Engineer: The target is a type II toxin-antitoxin system RelE/ParE family toxin from Methylobacterium: MRLRYTPEAADELERILNGISETSPSGGRRVLARIQAATDRLLDQPRSGPPTDLRPMRRTLARPYLIFYTLTEDEVVVVGIRHGARDPATMPDAPSDAP

The starting binder is a nanobody, numbered sequentially along its chain: QVQLQESGGGLVQAGGSLRLSCAASGSVSIILTMGWYRQAPGKEREFVAGITLGGRTKYADSVKGRFTISRDNAKNTVYLQMNSLKPEDTAVYYCAVGVRPYGGKRLSDRDLYDYWGQGTQVTVSS

A model of the two together, with the target as the first chain:
């Protein structure tokens, strides 16, 4: 399996990481590591993220972000990355090391 | 660890074109920045071009309008299309990649880049 980002998702990732890193370089590195671990997990287990209502799109967690992706025969395609602040199970009760 | 392999260098007459490529491999799945530097004999290594994961680019003034940087994120490969080559473009060209967020740093900032290729020679004859 290969990992690919749509142009929009690559732009979102860049904005997120560089925005954090302007005030907290360690925070930016920590968020990048979580996103990389999540995408590495998808390469091993492409169907591990639950489906969304917008088929065929799936999602997975890289706290505090949600990674939205689709699958092809040989690719995991990241189509969006959004902050998961509105998900009570992932955000309000969990400690965060990111700024 | 990231391993970088440049290709596409060579000898060309002034006014000609070359296309450099650099493939990154290793244990890192996300490469945030990719770029090209060059070093002519007796000179310091200088920035040529850089590109972000989202496709934003920066060029040295001496190459604007003649060189185009691009990347293929699925292959972790960066390219440098060099047109209208001049003898002063003669140098060893180095691929460089960054795997850390760069915050507010510029793509021309050398400490942005974590891994460097061995270099490929470009020689432009007059």
């Amino acid at each position: 399996m290969r990992l690919r980002y749509t142009p929009e998702a690559a732009d979102e990732l860049e904005r997120i990481l560089n925005g954090i890193s302007e005030t907290s370089p360690s925070g930016g590195r920590r968020v990048l590591a979580r996103i990389q671990a999540a995408t590495d997990r998808l390469l091993d287990q492409p169907r591990s993220g639950p489906p969304t209502d917008l088929r065929p799109m799936r999602r997975t967690l890289a706290r505090p972000y949600l990674i939205f992706y689709t699958l092809t025969e040989d690719e995991v395609v990241v189509v969006g990355i959004r902050h998961g602040a509105r998900d009570p199970a992932t955000m309000p009760d969990a400690p965060s090391d990111a700024p | 660890q990231v391993q970088l392999q440049e290709s596409g260098g060579g000898l060309v007459q002034a006014g000609g074109s070359l296309r450099l490529s650099c493939a990154a491999s290793g244990s890192v799945s996300i490469i945030l920045t990719m770029g090209w530097y060059r070093q002519a004999p007796g000179k310091e290594r200088e920035f040529v071009a850089g590109i972000t994961l989202g496709g934003r680019t920066k060029y040295a003034d001496s190459v604007k309008g003649r060189f185009t940087i691009s990347r293929d994120n699925a292959k972790n490969t960066v390219y440098l299309q060099m047109n209208s080559l001049k003898p002063e473009d003669t140098a060893v060209y180095y691929c460089a990649v960054g795997v850390r967020p760069y915050g507010g740093k510029r793509l021309s900032d050398r400490d942005l880049y974590d891994y460097w290729g061995q270099g490929t020679q470009v020689t432009v004859s007059s």

How does it sit?

Analyst: All structures and outcomes here are computed predictions about the interface, not measurements. The nanobody lies against the target's helices. In CDR1, Ser29 hydrogen-bonds to target Asp40, Ile30 rests on target Leu32 and Gln36, and the binder's own Leu32 meets target Leu17.

CDR2 gathers around target Glu14, with hydrogen bonds from Thr52 and the Gly54 backbone and a salt bridge from Arg56, while Leu53 covers target Ala10 and Leu13. In CDR3, Pro101 nestles against target Leu17, Gly28, Arg29 and Leu32. Binder Tyr102 hydrogen-bonds to target Glu14 and Asn18, and its backbone and that of Gly103 also bond to Asn18.

Engineer: What happens with glycine 54 to asparagine and valine 99 to phenylalanine in the binder?

Analyst: The variant scores far below the start. The Gly54 backbone bonds to target Glu14, and Val99 in CDR3 grazes target Leu32, but after the mutations there is no reliable pose. Either larger side chain could crowd its surroundings.

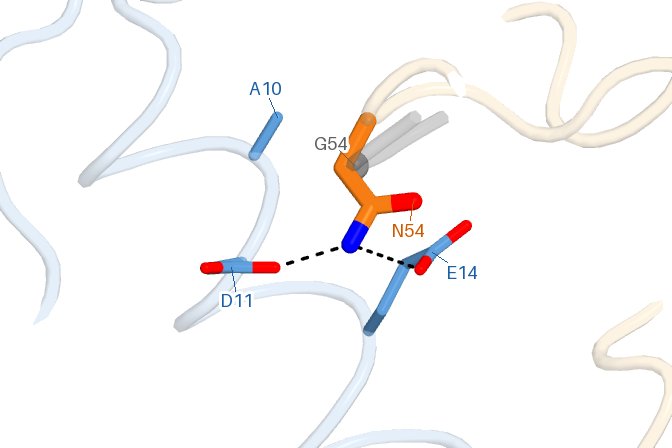
Glycine 54 to asparagine, with the old side chain gray, the new one orange, and target Ala10, Asp11 and Glu14 blue. The close-ups each come from a single predicted structure, whose polar contacts are dashed; the text counts only contacts that most of the models share.

Engineer: And serine 29 to threonine with glycine 54 to isoleucine?

Analyst: Predicted affinity decreases sharply. The original residues bond to target Asp40 and Glu14, respectively, whereas this variant cannot be placed with confidence. Both variants replacing Gly54 fare badly, suggesting a need for glycine's size or flexibility, though neither isolates it.

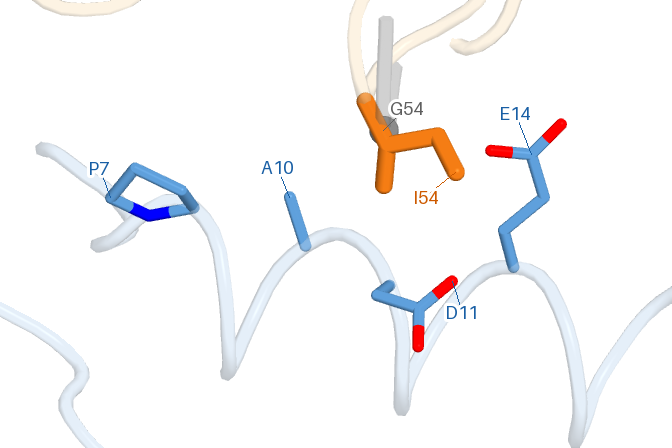
Glycine 54 to isoleucine, with target Pro7, Ala10, Asp11 and Glu14.

Engineer: What about serine 29 to asparagine alone?

Analyst: It scores about level with the start, which remains the incumbent. The longer amide keeps the bond to target Asp40, adds one to Thr39 and reaches Leu3, yet these extra contacts bring no clear predicted gain.

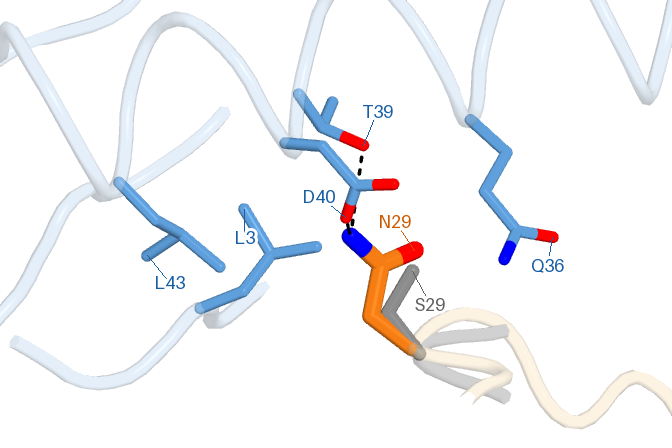
Serine 29 to asparagine, with target Leu3, Thr39 and Asp40.

Engineer: How does threonine 52 to serine do?

Analyst: It is computed to be favorable and becomes the incumbent. Serine drops a methyl group but keeps the hydroxyl and the bond to target Glu14. Elsewhere, binder Tyr102 loses its side-chain bond to target Asn18. The contacts don't explain the gain, though a smaller residue may let CDR2 settle more comfortably.

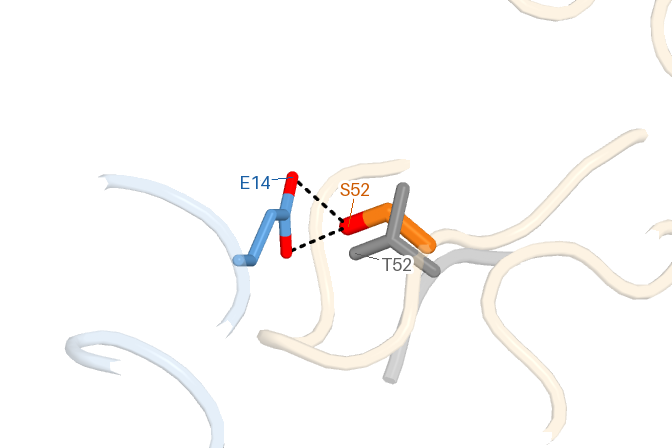
Threonine 52 to serine, with target Glu14.

Engineer: On that background, what of leucine 53 to alanine and proline 101 to phenylalanine?

Analyst: By the model, this variant is much less likely to bind. In the incumbent, Leu53 covers target Ala10 and Leu13, and Pro101 fits against target Leu17, Gly28 and Leu32. The variant has no dependable pose. Alanine removes hydrophobic surface and phenylalanine replaces a compact, rigid ring with a bulky one, so either could be responsible.

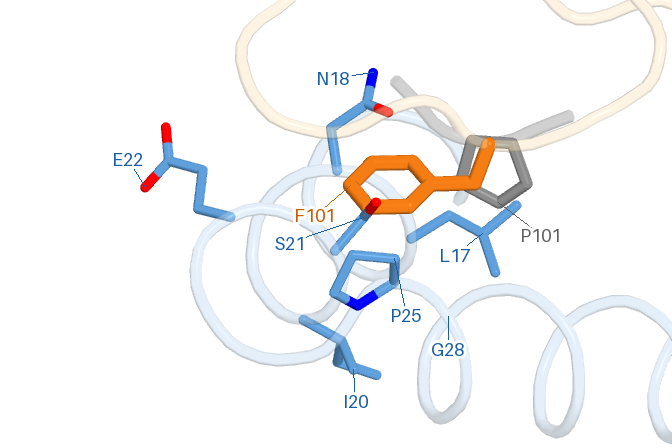
Proline 101 to phenylalanine, laid onto the earlier design's pose, with target Leu17, Asn18, Ser21 and Gly28.

Engineer: Suppose we combine serine 29 to glutamine with arginine 56 to tryptophan.

Analyst: That is computed to be strongly unfavorable. The incumbent's Ser29 only brushes target Gln36, Thr39 and Asp40, and glutamine brushes just Gln36. Binder Arg56 forms salt bridges with target Asp11 and Glu14, while tryptophan finds no lasting contact. Losing the positive charge beside these acids is the likelier cause, although the mutations aren't separated.

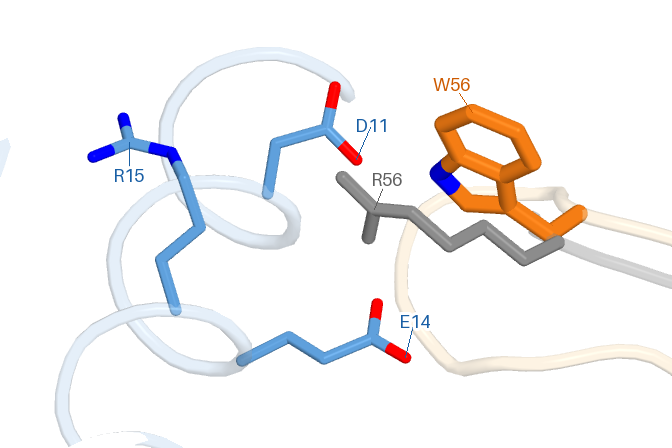
Arginine 56 to tryptophan, with target Asp11, Glu14 and Arg15.

Engineer: What about serine 29 to asparagine with glycine 104 to lysine?

Analyst: Predicted affinity increases, and both mutations join Ser52 in the incumbent. Asn29 replaces glancing contacts with a hydrogen bond to target Asp40 and packing against Leu3. In CDR3, Lys104 lies against target Glu22, which glycine hardly reaches, and their opposite charges may help, though no salt bridge appears. The binder's Leu53 backbone also gains a bond to target Glu14, while binder Leu32 eases off target Leu17. Asn29 alone is neutral on the starting design, so the gain may come from lysine or from the combination.

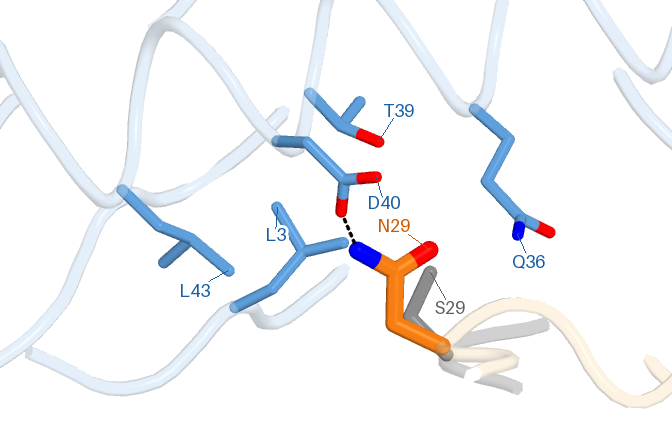
Serine 29 to asparagine, with target Leu3, Gln36, Thr39 and Asp40.

Engineer: How does valine 99 to leucine compare?

Analyst: It scores about the same as the incumbent, so valine stays. Both side chains only skim target Leu32, and the extra carbon finds no new packing.

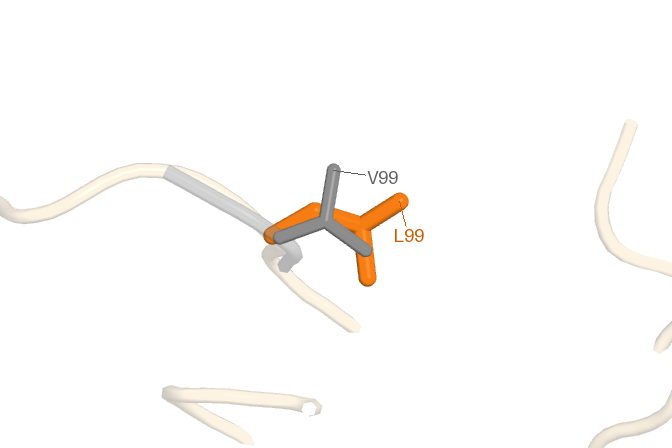
Valine 99 to leucine, with no target residue close enough to draw.

Engineer: And valine 99 to threonine with arginine 100 to glutamate?

Analyst: Predicted affinity is essentially unchanged, and neither is kept. Threonine grazes target Leu32 as valine does. Binder Arg100 has no stable target partner, and glutamate comes just within reach of target Arg29 and Leu32, apparently too loosely for its charge to matter.

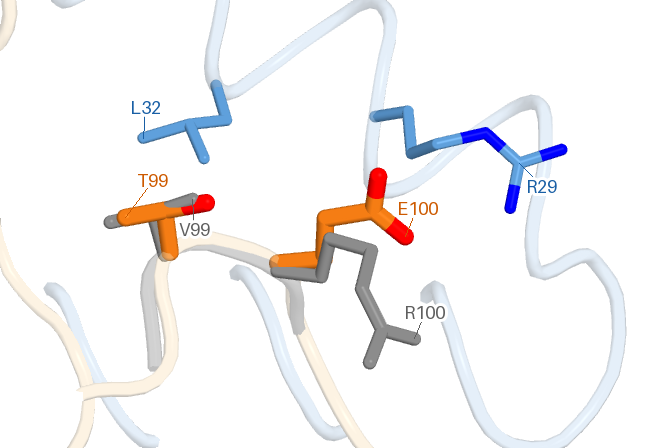
Arginine 100 to glutamate and valine 99 to threonine, with target Arg29 and Leu32.

Engineer: What does valine 99 to threonine do by itself?

Analyst: It is computed to be neutral, leaving the incumbent in place. The faint contact with target Leu32 persists with a similarly shaped but polar side chain, suggesting that it contributes little hydrophobic packing.

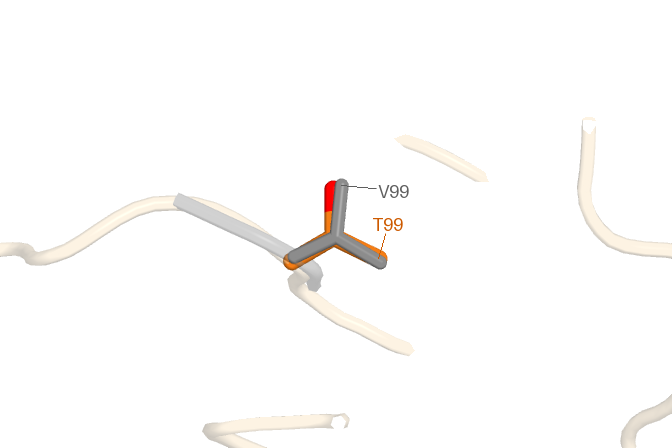
Valine 99 to threonine, with no target residue near enough to show.

Engineer: What about arginine 106 to proline?

Analyst: The model finds it about as likely to bind, and arginine stays. Neither residue holds a target contact from this part of CDR3, which may be why losing the charge and constraining the backbone matter little.

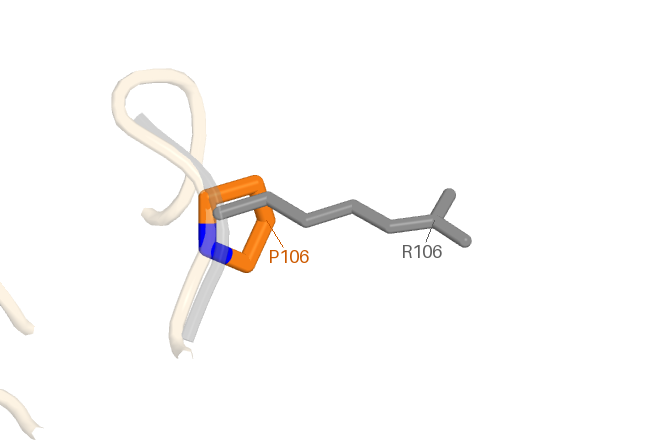
Arginine 106 to proline, with no target residue within drawing range.

Engineer: And valine 99 to threonine together with arginine 106 to proline?

Analyst: The pair scores level with the incumbent and isn't adopted. Binder position 99 still skims target Leu32 and position 106 still has no steady partner, matching their separate behavior.

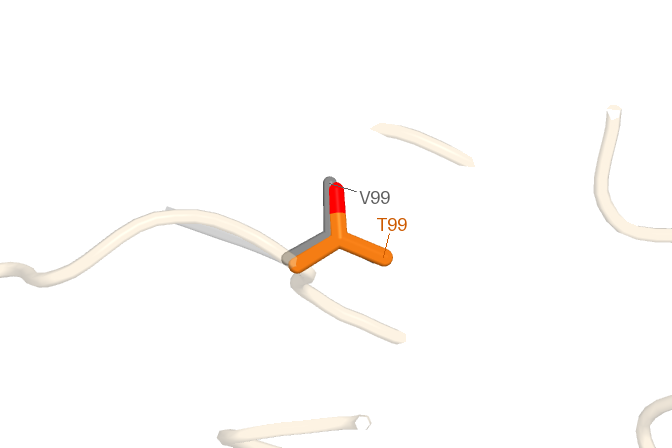
Valine 99 to threonine in the paired variant, with no target residue close enough to draw.

Engineer: How about glycine 103 to valine?

Analyst: Predicted affinity decreases greatly. Valine presses against target Ser21 and Glu22, but the backbone bonds from binder positions 102 and 103 to target Asn18 both disappear. Binder Leu32 regains packing with target Leu17 and binder Tyr102 bonds to target Glu14, without making up the loss. A branched side chain probably disturbs the loop shape that presents the backbone to Asn18.

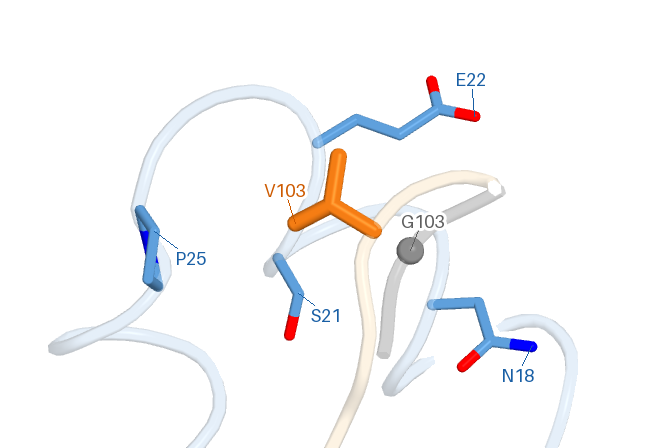
Glycine 103 to valine, with target Asn18, Ser21, Glu22 and Pro25.

Engineer: What does lysine 105 to arginine do?

Analyst: Predicted affinity holds steady, so lysine remains. The mutation preserves the positive charge at a CDR3 position where neither side chain consistently reaches the target.

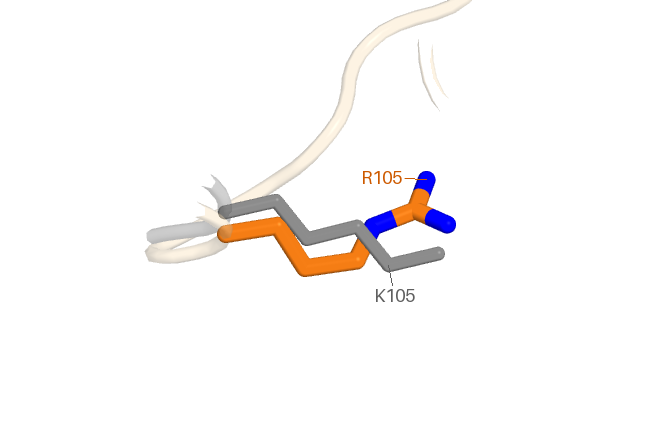
Lysine 105 to arginine, with no target residue near enough to show.

Engineer: And asparagine 29 to aspartate with lysine 104 to aspartate?

Analyst: This scores far below the incumbent. Binder position 29 gives up target Leu3 and Asp40 and merely brushes Gln36, while position 104 retains only a faint touch on target Glu22. The Leu53 backbone also loses its bond to target Glu14, although binder Leu32 and Tyr102 gain contacts with target Leu17 and Glu14, respectively. Each mutation puts a negative charge near a target acid, so repulsion is plausible at either site.

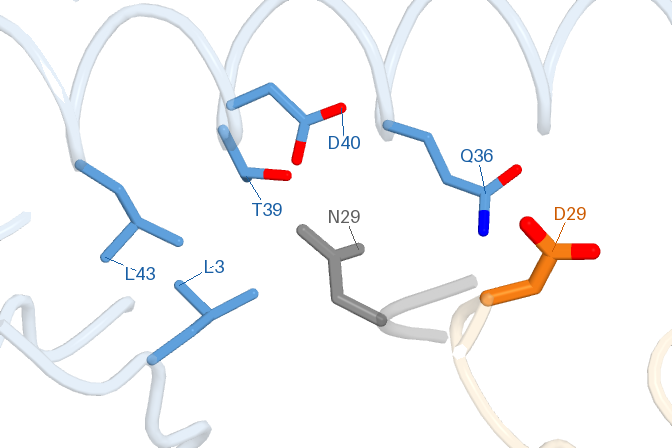
Asparagine 29 to aspartate, with target Leu3, Gln36 and Asp40.

Engineer: What about arginine 100 to glutamate alone?

Analyst: The computed effect is negligible, and the incumbent stands. Arginine has no persistent target contact, and glutamate only grazes target Arg29 and Leu32 without forming a salt bridge. Either charge seems acceptable here.

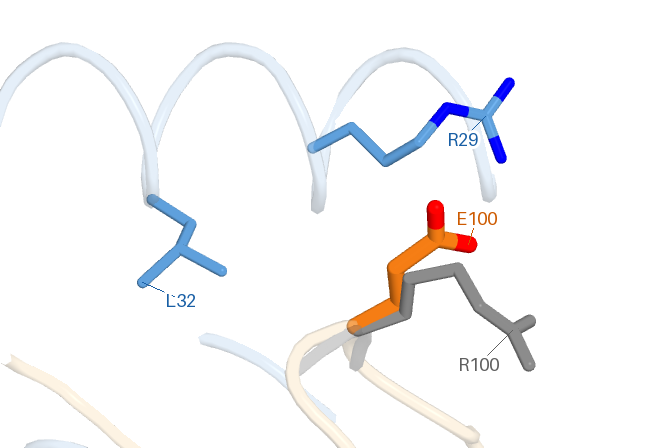
Arginine 100 to glutamate, with target Arg29 and Leu32.

Engineer: How do valine 99 to isoleucine and tyrosine 102 to alanine fare?

Analyst: Together they are computed to be highly unfavorable. Isoleucine skims target Leu32 just as valine does. Ala102 keeps the backbone bond to target Asn18 but loses tyrosine's packing there. Binder Leu53 also loses its bond to target Glu14, while binder Leu32 regains target Leu17. Since position 99 tolerates leucine and threonine, the missing aromatic ring is the likelier cause, though it isn't isolated.

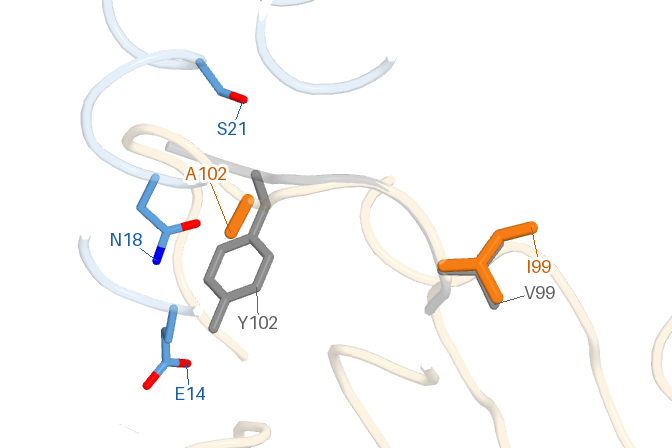
Tyrosine 102 to alanine and valine 99 to isoleucine, with target Glu14, Asn18 and Ser21.

Engineer: What happens with the binder's leucine 32 to tyrosine?

Analyst: Binding becomes far less likely, by the model. The incumbent's leucine lightly touches target Leu17 and Leu32, and with tyrosine no trustworthy pose emerges. Light contact need not mean spare room: the larger, more polar side chain may not fit beside this hydrophobic patch.

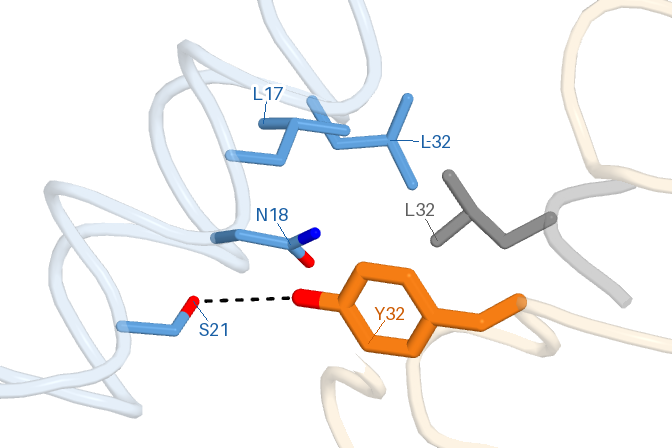
Binder leucine 32 to tyrosine, with target Leu17, Asn18, Ser21 and Leu32.

Engineer: And serine 52 to tyrosine with arginine 56 to leucine?

Analyst: Predicted affinity decreases steeply. Tyr52 leans on target Glu14 without serine's hydrogen bond, and Leu56 offers nothing in place of the salt bridges to target Asp11 and Glu14. Binder Ile30, Leu32 and Leu53 gain packing against target Tyr5, Leu17 and Glu14, respectively. That seems a poor substitute for polar partners at an acidic patch, though each mutation's share is unknown.

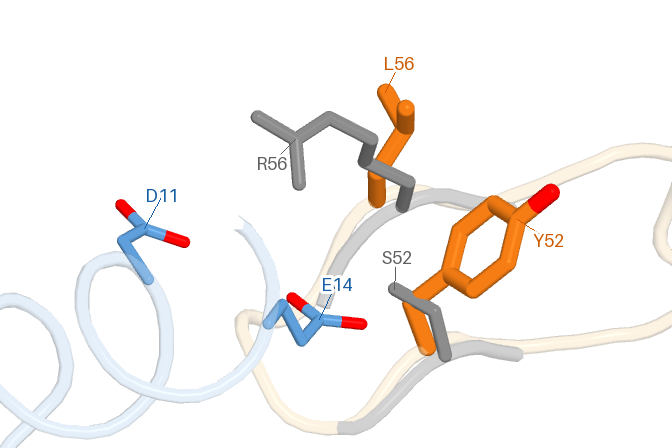
Arginine 56 to leucine and serine 52 to tyrosine, with target Asp11 and Glu14.

Engineer: Which design comes out best overall?

Analyst: The one carrying threonine 52 to serine, serine 29 to asparagine and glycine 104 to lysine. It scores far above the start, and its interface is predicted with confidence.

Its sequence is: QVQLQESGGGLVQAGGSLRLSCAASGSVNIILTMGWYRQAPGKEREFVAGISLGGRTKYADSVKGRFTISRDNAKNTVYLQMNSLKPEDTAVYYCAVGVRPYGKKRLSDRDLYDYWGQGTQVTVSS

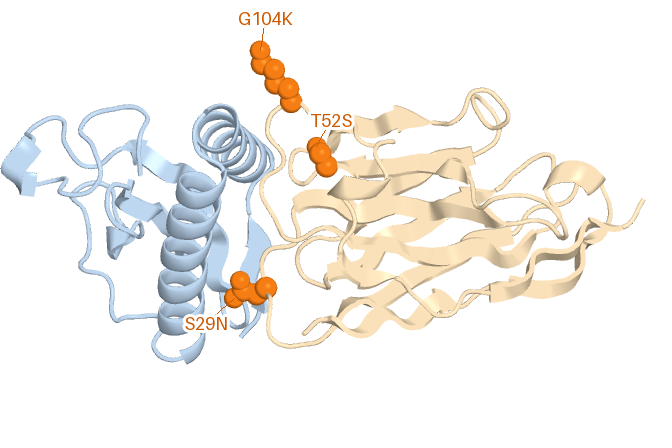
The final complex, with the target pale blue, the binder pale orange and side chains that differ from the start as orange spheres.

Engineer: What does this target want from a binder?

Analyst: The predictions favor polar partners for its acids. Around target Glu14, that means a small hydroxyl at binder position 52, backbone bonds from Leu53 and Gly54, and a positive Arg56 that also reaches target Asp11. They also favor a neutral amide at binder position 29 by target Asp40, combined with lysine at 104 by target Glu22.

Hydrophobic packing comes from binder Ile30 against target Leu13, Leu32 and Ile35, binder Leu53 against target Ala10 and Leu13, and binder Pro101 around target Leu17 and Gly28. Target Asn18 appears best served by an aromatic residue at binder position 102 and glycine at 103, with both backbones bonded to it.

Binder positions 100, 105 and 106 tolerate the mutations tried, as does 99 with leucine or threonine, but offer no predicted gain. The predictions argue against added bulk at binder positions 32 and 103. Less certainly, because those mutations come in pairs, they also argue against replacing Gly54, Arg56 or Pro101, enlarging Ser52, trimming Leu53 or Tyr102, and placing acids at 29 and 104.